# A helical minibinder against a Streptomyces DUF192 protein

The target is a DUF192 domain-containing protein from Streptomyces, and its sequence here may cover just one domain. Its site consists mostly of two loops, which offer both hydrophobic side chains and backbone groups open to hydrogen bonding.

Target sequence: MRTWRDGDGTLTVDTDSGAGPEGQAVPLRIAASYRARTKGLLGRDGIEGAMMLTPCGSVHTFRMRFPIDVAYLDRKFTVLAVTTMKPGRLGLPRLRARHVVEAEAGAMERWGVRPGVRLELKAASATAPETS

Starting binder sequence: MTKVEKLLKRVKDFEKRVKDPKTKDHARQIRKFVKVLLKGVEEEGEEKFLRENGDAFMLGLNLIEFLEAEQ

Backbone model:
Amino acid sequence: MRTWRDGDGTLTVDTDSGAGPEGQAVPLRIAASYRARTKGLLGRDGIEGAMMLTPCGSVHTFRMRFPIDVAYLDRKFTVLAVTTMKPGRLGLPRLRARHVVEAEAGAMERWGVRPGVRLELKAASATAPETS
Amino acid sequence: MTKVEKLLKRVKDFEKRVKDPKTKDHARQIRKFVKVLLKGVEEEGEEKFLRENGDAFMLGLNLIEFLEAEQ
Repeated sequence: MRTWRDGDGTLTVDTDSGAGPEGQAVPLRIAASYRARTKGLLGRDGIEGAMMLTPCGSVHTFRMRFPIDVAYLDRKFTVLAVTTMKPGRLGLPRLRARHVVEAEAGAMERWGVRPGVRLELKAASATAPETS
Repeated sequence: MTKVEKLLKRVKDFEKRVKDPKTKDHARQIRKFVKVLLKGVEEEGEEKFLRENGDAFMLGLNLIEFLEAEQ
């Protein structure tokens, strides 16, 4: 069982489309602590790559100034739903969801993220040990 | 009353008294959100539900507190 920490990582899509075997690796920011999940995308005018909130089953866009795509994931990182949210909205809770991935509006379609697809989410390695 | 039932009552009472249409619409969205939480509590019991979904409860609470502070 994986315990998530705040930090950076990569997102890779297990697509069934047959497009390229490596898939595209997307830069990922992981918000796992209560503080990071509460902060989310506040104060930004846009997003590059993706942000995962975990644990998380709900999203709001109150006080945001741009729309986002939201993918809701079950505990195995299979996509349950993808929505595009305008500012000023509160998504209904998805009680089967355990993780949420947020991205630029339109990005989920570009990445092939859709219901039924499994995502691979990897945290970046910890800082290399200080060895001499 | 469960914590989720108390939260729902708080949001409903606020929605009734607020006059500003934007704030009333936001309160309405929070009410619908909390109703979904209440269904979960009714199915699993509050302790188990909040262990797995405490962040959703806190989101609802934080949002209603935010709206109340603007009054």

One target loop runs from Pro55 to Arg63 and the other from Gly88 to Leu95, and the 71-residue binder meets them with its helices 2 and 3. All structures and binding outcomes here come from computer prediction, not from experiment. Each trial mutates the working design, meaning the best one so far, and is compared with it.

## The two loops

Trial 1 changes binder phenylalanine 66 to methionine, which is predicted to strengthen binding. The phenylalanine, in helix 3, packs against target Arg63, while methionine reaches target Phe62 as well. Binder His26 also picks up a contact with target Gly88. A hydrophobic side chain slimmer than the ring may sit more easily at this edge. Met66 enters the working design.

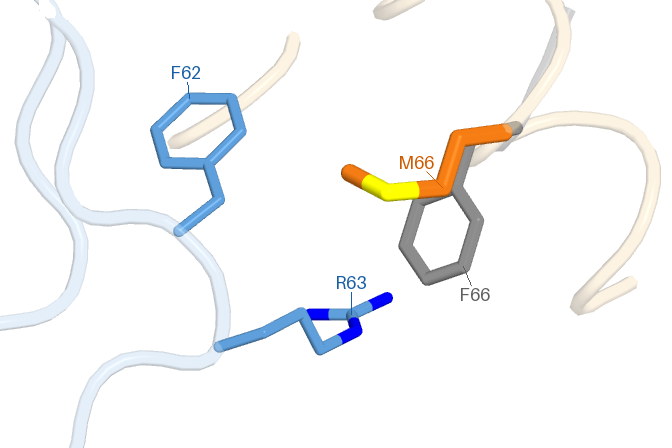
Phenylalanine 66 to methionine beside target Phe62 and Arg63, with the old side chain gray, the new one orange and target residues blue. Only one of the repeated predictions is pictured each time, with dashes for its possible hydrogen bonds; some don't hold up in repeat predictions, and the text doesn't count them.

Trial 2 pairs glutamine 29 to phenylalanine with leucine 67 to aspartate, and comes out far behind in the prediction. The variant cannot be placed on the target with any confidence, so its contacts are unknown. Beforehand, Gln29 in helix 2 hydrogen bonds to the backbone of target Gly88 and Leu90, which a phenylalanine side chain cannot do. Binder Leu67 has no consistent target contact, though a charge there could disturb the binder's own packing. Either mutation could be responsible, and neither is kept.

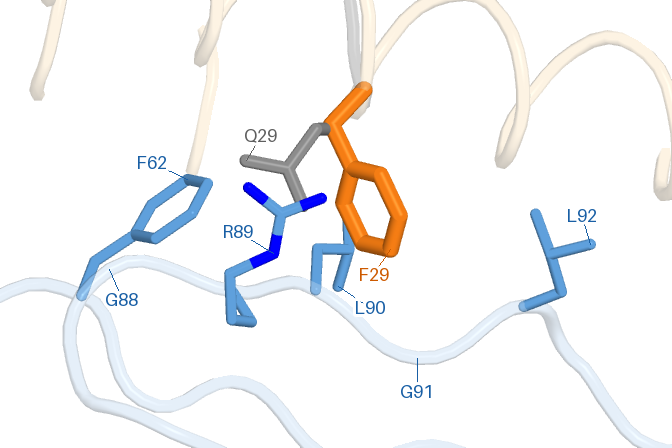
Glutamine 29 to phenylalanine, overlaid on the earlier design's pose, with target Phe62 and Gly88 to Leu92.

In trial 3, binder alanine 56 to serine is superior by the score. The alanine in helix 3 only grazes target Ser58, and the serine just brushes target Gly57 and Pro93. Next door, binder Asp55 gains a hydrogen bond to the target Gly57 backbone, while binder His26 loses its Gly88 contact. The benefit may be indirect, with a small polar residue helping its neighbor settle against the loop. Ser56 is carried forward.

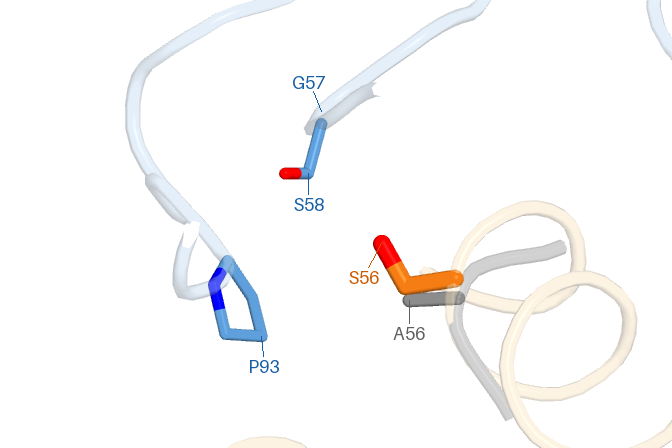
Alanine 56 to serine near target Gly57, Ser58 and Pro93.

Trial 4, binder glutamine 29 to leucine, is predicted to weaken binding greatly. Leucine still packs against target Phe62 and Arg89 and also lies against Leu90, but the hydrogen bonds to the target's Gly88 and Leu90 backbone are gone. Hydrophobic contact apparently cannot make up for leaving those polar groups without their partner. Gln29 stays.

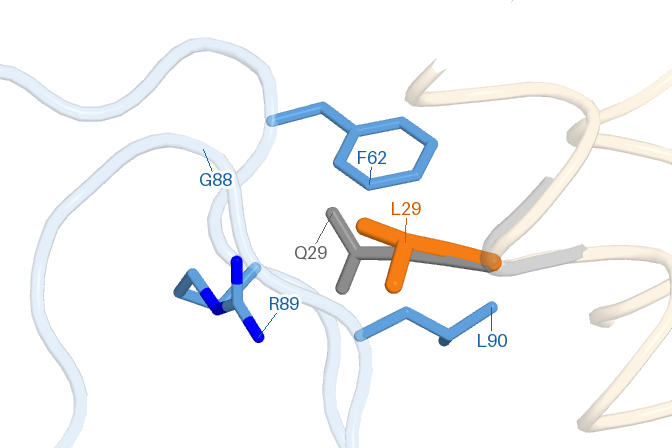
Glutamine 29 to leucine among target Phe62, Gly88, Arg89 and Leu90.

## The Ser58 to Arg63 stretch and neighboring Leu90

Trial 5 combines leucine 59 to threonine with glutamate 70 to aspartate, both in helix 3, and comes out about level in the prediction. Leucine packs against target Ser58, whereas threonine makes only light contact with target Ser58, His60 and Leu90. The shorter Asp70 preserves the salt bridge to target Arg63. Small gains elsewhere, including a hydrogen bond from binder Ser56 to target Ser58, may offset the looser packing. The working design is unchanged.

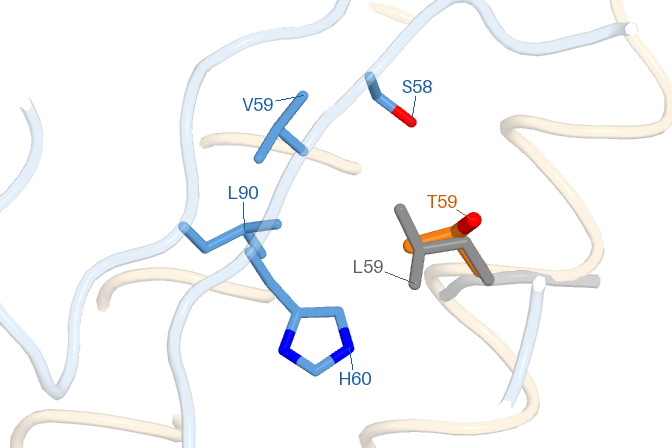
Leucine 59 to threonine beside target Ser58, Val59, His60 and Leu90.

Binder leucine 63 to lysine, in trial 6, is far inferior by the score. This helix 3 leucine sits among target His60, Phe62 and Leu90, and lysine retains only the first two. Binder Gln29 and Ile30 also lose touch with target Phe62, and Gln29 gives up its bond to target Gly88. A charge in this largely hydrophobic cluster probably unsettles its neighbors, at a cost that a new salt bridge from binder Asp55 to target Arg37 does not cover. Leu63 is retained.

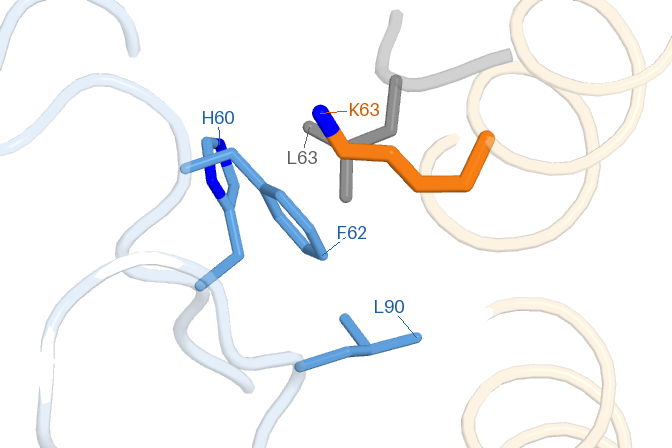
Leucine 63 to lysine against target His60, Phe62 and Leu90.

Trial 7 makes glutamine 29 to asparagine and leucine 59 to valine, a pair predicted to weaken binding. Asparagine keeps the amide but is one carbon shorter, and it merely grazes target Leu90, without either backbone hydrogen bond. Valine trades packing on target Ser58 for light contacts like those of threonine in trial 5. Since that trial holds level, the shortened amide is the likelier cause, although it is not tested alone. Both mutations are dropped.

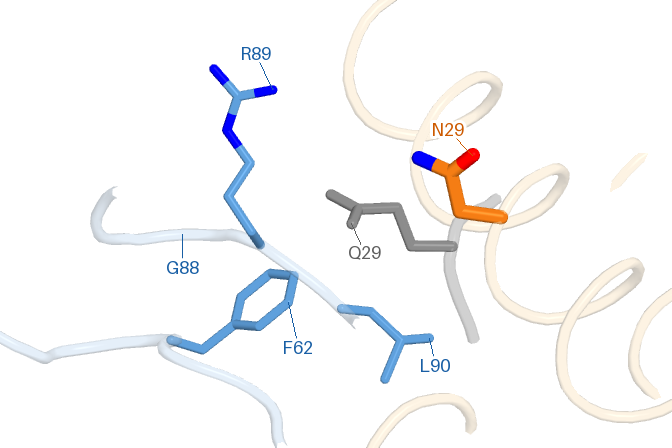
Glutamine 29 to asparagine with target Phe62, Gly88, Arg89 and Leu90.

## Leu92 to Leu95 and the facing Ser58

In trial 8, binder leucine 37 to arginine comes out well behind in the prediction. Both side chains pack against target Pro93 from helix 2, so that contact alone does not explain the result. Farther away, binder Asp55 loses its hydrogen bond to target Gly57 and forms a salt bridge with the target's own Arg37. A long, charged side chain may fit poorly against the nonpolar proline and shift the interface. Leu37 remains.

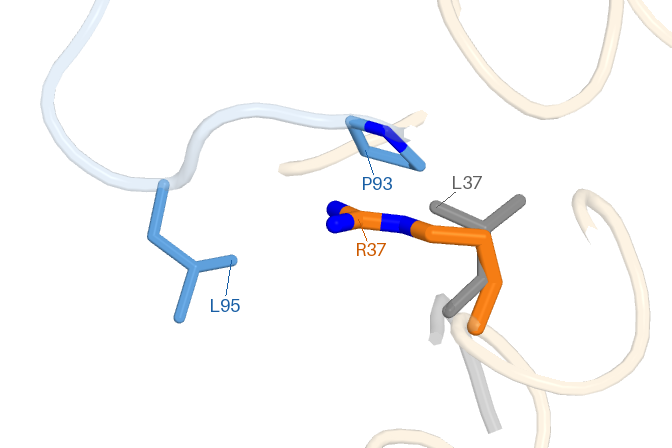
Leucine 37 to arginine near target Pro93 and Leu95.

Trial 9 changes binder lysine 32 to proline and leaves predicted binding essentially unchanged. The lysine only skims target Leu92, while proline packs against it. Proline usually strains a helix, so a cost to helix 2 could be canceling the closer contact. The working design keeps Lys32.

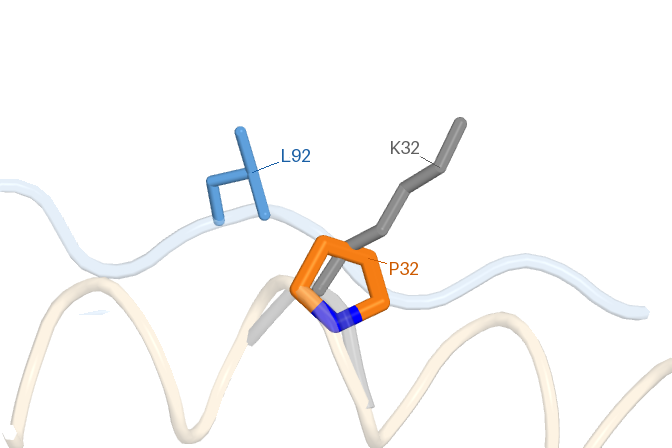
Lysine 32 to proline beside target Leu92.

Trial 10 joins glycine 40 to alanine with leucine 59 to lysine, and the pair comes out ahead in the prediction. Gly40 in helix 2 has no lasting target contact; alanine lightly touches target Leu95 and generally favors helix formation. Lys59 maintains the packing on target Ser58, extends it to His60, and hydrogen bonds to the Ser58 backbone. Binder Ser56 and Phe33 gain a hydrogen bond and a packing contact, respectively, with that same serine. Lysine's nonpolar stem and polar tip plausibly suit this mixed surface, but the credit cannot be divided between the mutations. Both enter the working design.

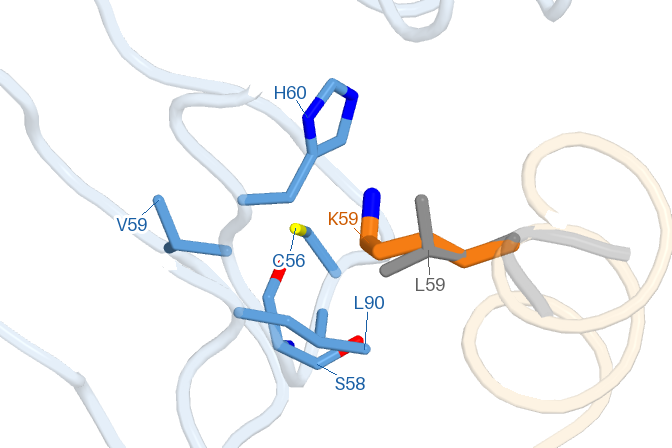
Leucine 59 to lysine with target Cys56, Ser58, Val59, His60 and Leu90.

Phenylalanine 33 to leucine and alanine 40 to valine, made together in trial 11, are predicted to weaken binding sharply. From helix 2, the Phe33 ring spans both target loops, touching Ser58, Leu90, Leu92 and Pro93. Leucine reaches only Leu90 and Pro93, and binder Ser56 loses its bond to target Ser58. Val40 packs more fully on target Leu95 than alanine does. The lost span is a plausible cause, though valine's branching could also crowd the site or strain the helix. Neither mutation is adopted.

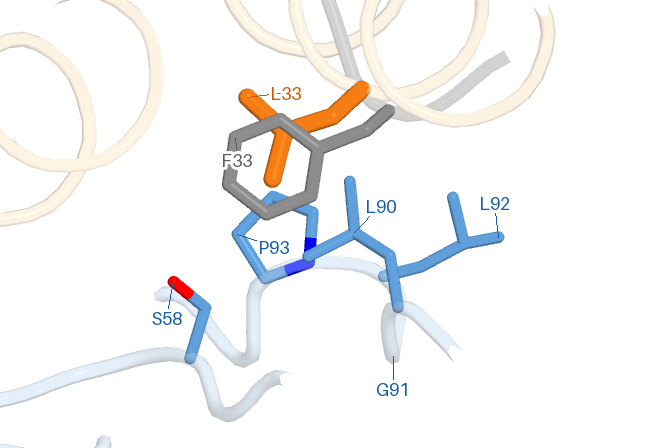
Phenylalanine 33 to leucine between target Ser58 and Leu90 to Pro93.

## Phe62, Arg63 and the surface around Pro93

Trial 12 makes lysine 32 to arginine and methionine 66 to isoleucine, and is about equal by the score. Arginine, like lysine, has only a glancing contact with target Leu92. Isoleucine loses methionine's packing on target Phe62 and just brushes target Arg63. Close packing from position 66 therefore seems dispensable, unless the arginine compensates in some unseen way. Lys32 and Met66 stay.

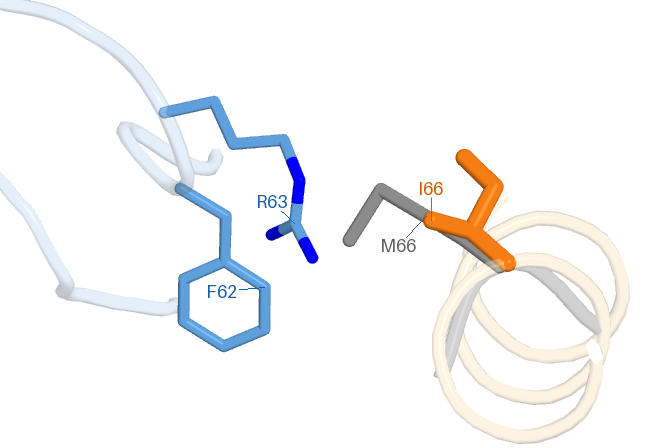
Methionine 66 to isoleucine beside target Phe62 and Arg63.

In trial 13, binder phenylalanine 33 to histidine is inferior by the score. Histidine still packs against target Leu90, Leu92 and Pro93, and replaces the packing on target Ser58 with a hydrogen bond. Binder Ser56 meanwhile loses its own bond to that serine. A smaller, more polar ring probably suits these hydrophobic neighbors less well, which together with trial 11 points to a preference for a large nonpolar ring. Phe33 is kept.

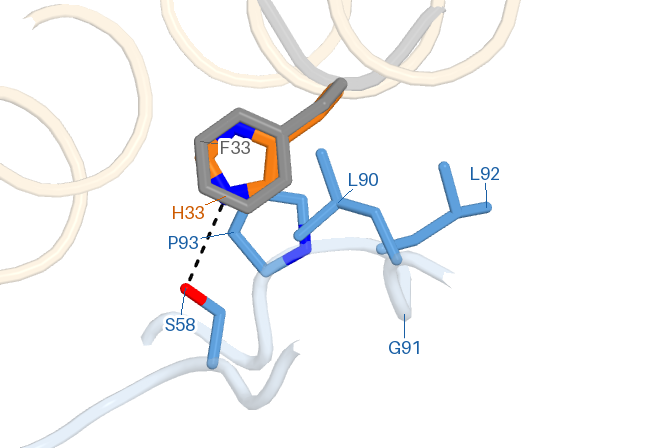
Phenylalanine 33 to histidine with target Ser58 and Leu90 to Pro93.

Trial 14, binder leucine 37 to tyrosine, falls far behind in the prediction. Tyrosine keeps the contact with target Pro93, but binder Asp55 comes away from target Cys56 and Gly57, and binder Ser56 loses its bond to target Ser58. New polar contacts from binder Asp25 and Gln29 to target Arg89 do not make up the difference. As with arginine, a larger side chain with a polar end seems to dislodge helix 3 from the Gly57 loop. The mutation is discarded.

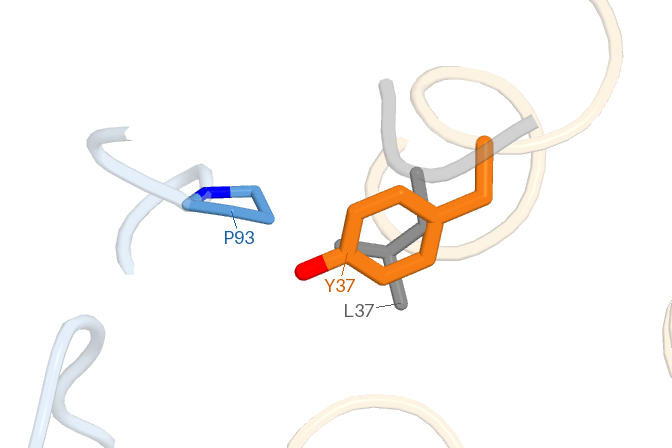
Leucine 37 to tyrosine against target Pro93.

## The backbone of the two loops

Trial 15 changes binder aspartate 55 to glutamate and is predicted to weaken binding. Glutamate preserves the charge, the contact with target Cys56 and the hydrogen bond to target Gly57, but no longer packs on target Pro55. Binder Ser56 loses its bond to target Ser58, and binder Lys59 its packing on His60. The extra carbon may hold this part of helix 3 a little off the loop. Asp55 stays.

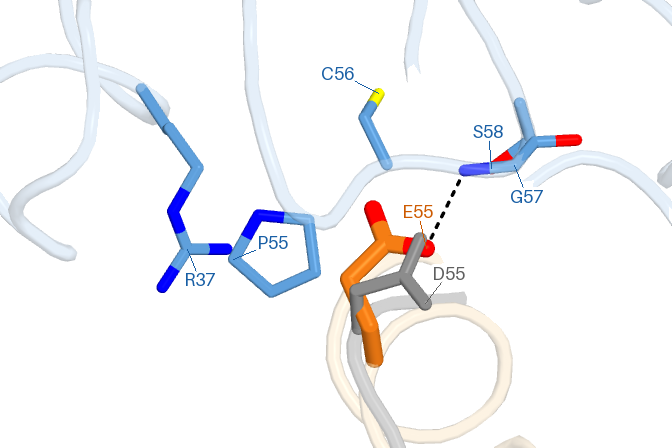
Aspartate 55 to glutamate near target Arg37 and Pro55 to Ser58.

Trial 16 combines glutamine 29 to methionine with lysine 59 to tyrosine, and is markedly inferior by the score. Methionine packs against target Phe62, Arg89 and Leu90 but makes neither of glutamine's backbone hydrogen bonds. Tyrosine lies along target Ser58, Val59 and His60, bonding to the His60 backbone instead of that of Ser58. Binder Asp55 and Ser56 both lose their hydrogen bonds to this loop. With polar contacts disrupted on both loops, either mutation could contribute, and neither is kept.

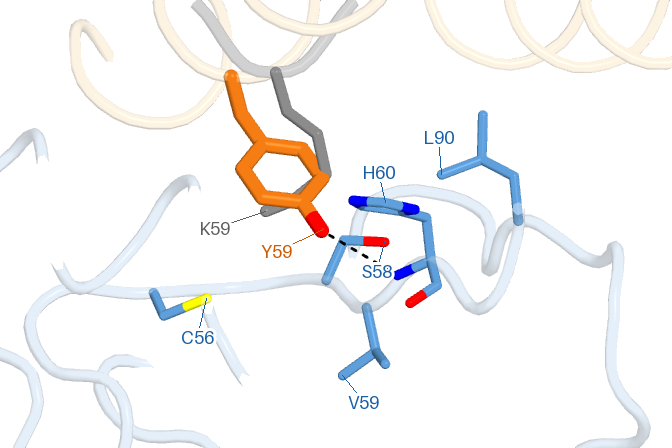
Lysine 59 to tyrosine with target Cys56, Ser58, Val59, His60 and Leu90.

Trial 17 returns to binder glutamine 29 to leucine, now with Ala40 and Lys59 present, and again comes out far behind in the prediction. Leucine packs against target Phe62 and Leu90, but the bonds to the Gly88 and Leu90 backbone disappear. The added mutations evidently do not relieve the need for glutamine, which remains in place.

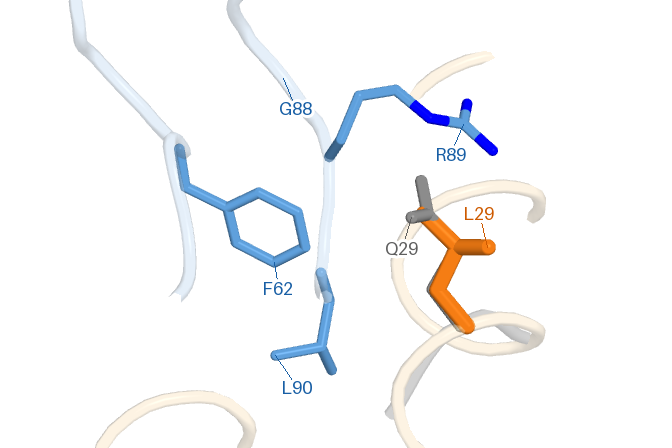
Glutamine 29 to leucine beside target Phe62 and Gly88 to Leu90.

## What the target wants from a binder

The best design is the one from trial 10, carrying Ala40, Ser56, Lys59 and Met66. It comes out far ahead of the starting design in the prediction, and its interface is modelled with confidence.

Best binder sequence: MTKVEKLLKRVKDFEKRVKDPKTKDHARQIRKFVKVLLKAVEEEGEEKFLRENGDSFMKGLNLIEMLEAEQ

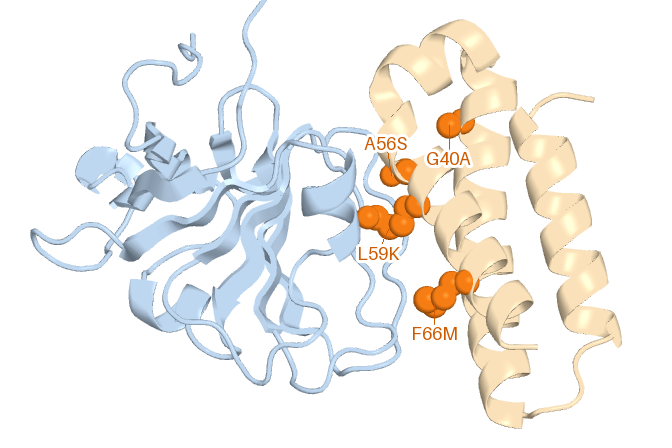
The whole final complex, with the target pale blue, the binder pale orange and side chains that differ from the start as orange spheres.

The predictions favor a hydrophobic center with closely fitted hydrogen bonds on either side. In that center, the binder needs a large nonpolar ring at position 33 to span the loops, a leucine-sized side chain at 37 against target Pro93, and a nonpolar one at 63 among target His60, Phe62 and Leu90.

On one side, glutamine at binder position 29 appears to have the length and the amide needed for the target's Gly88 and Leu90 backbone. On the other, the predictions favor a short acid at 55 for target Gly57 and a serine at 56 near target Ser58. Lysine at 59 is favored along with alanine at 40, though only as a pair. Binder positions 32, 66 and 70 look more tolerant, with methionine preferred to phenylalanine at 66.

The predictions argue against a hydrophobic replacement at 29, a smaller or more polar residue at 33, a bulky or charged one at 37, a longer acid at 55, and a positive charge at 63. Extra packing is a poor trade when it costs a hydrogen bond to the backbone of either loop.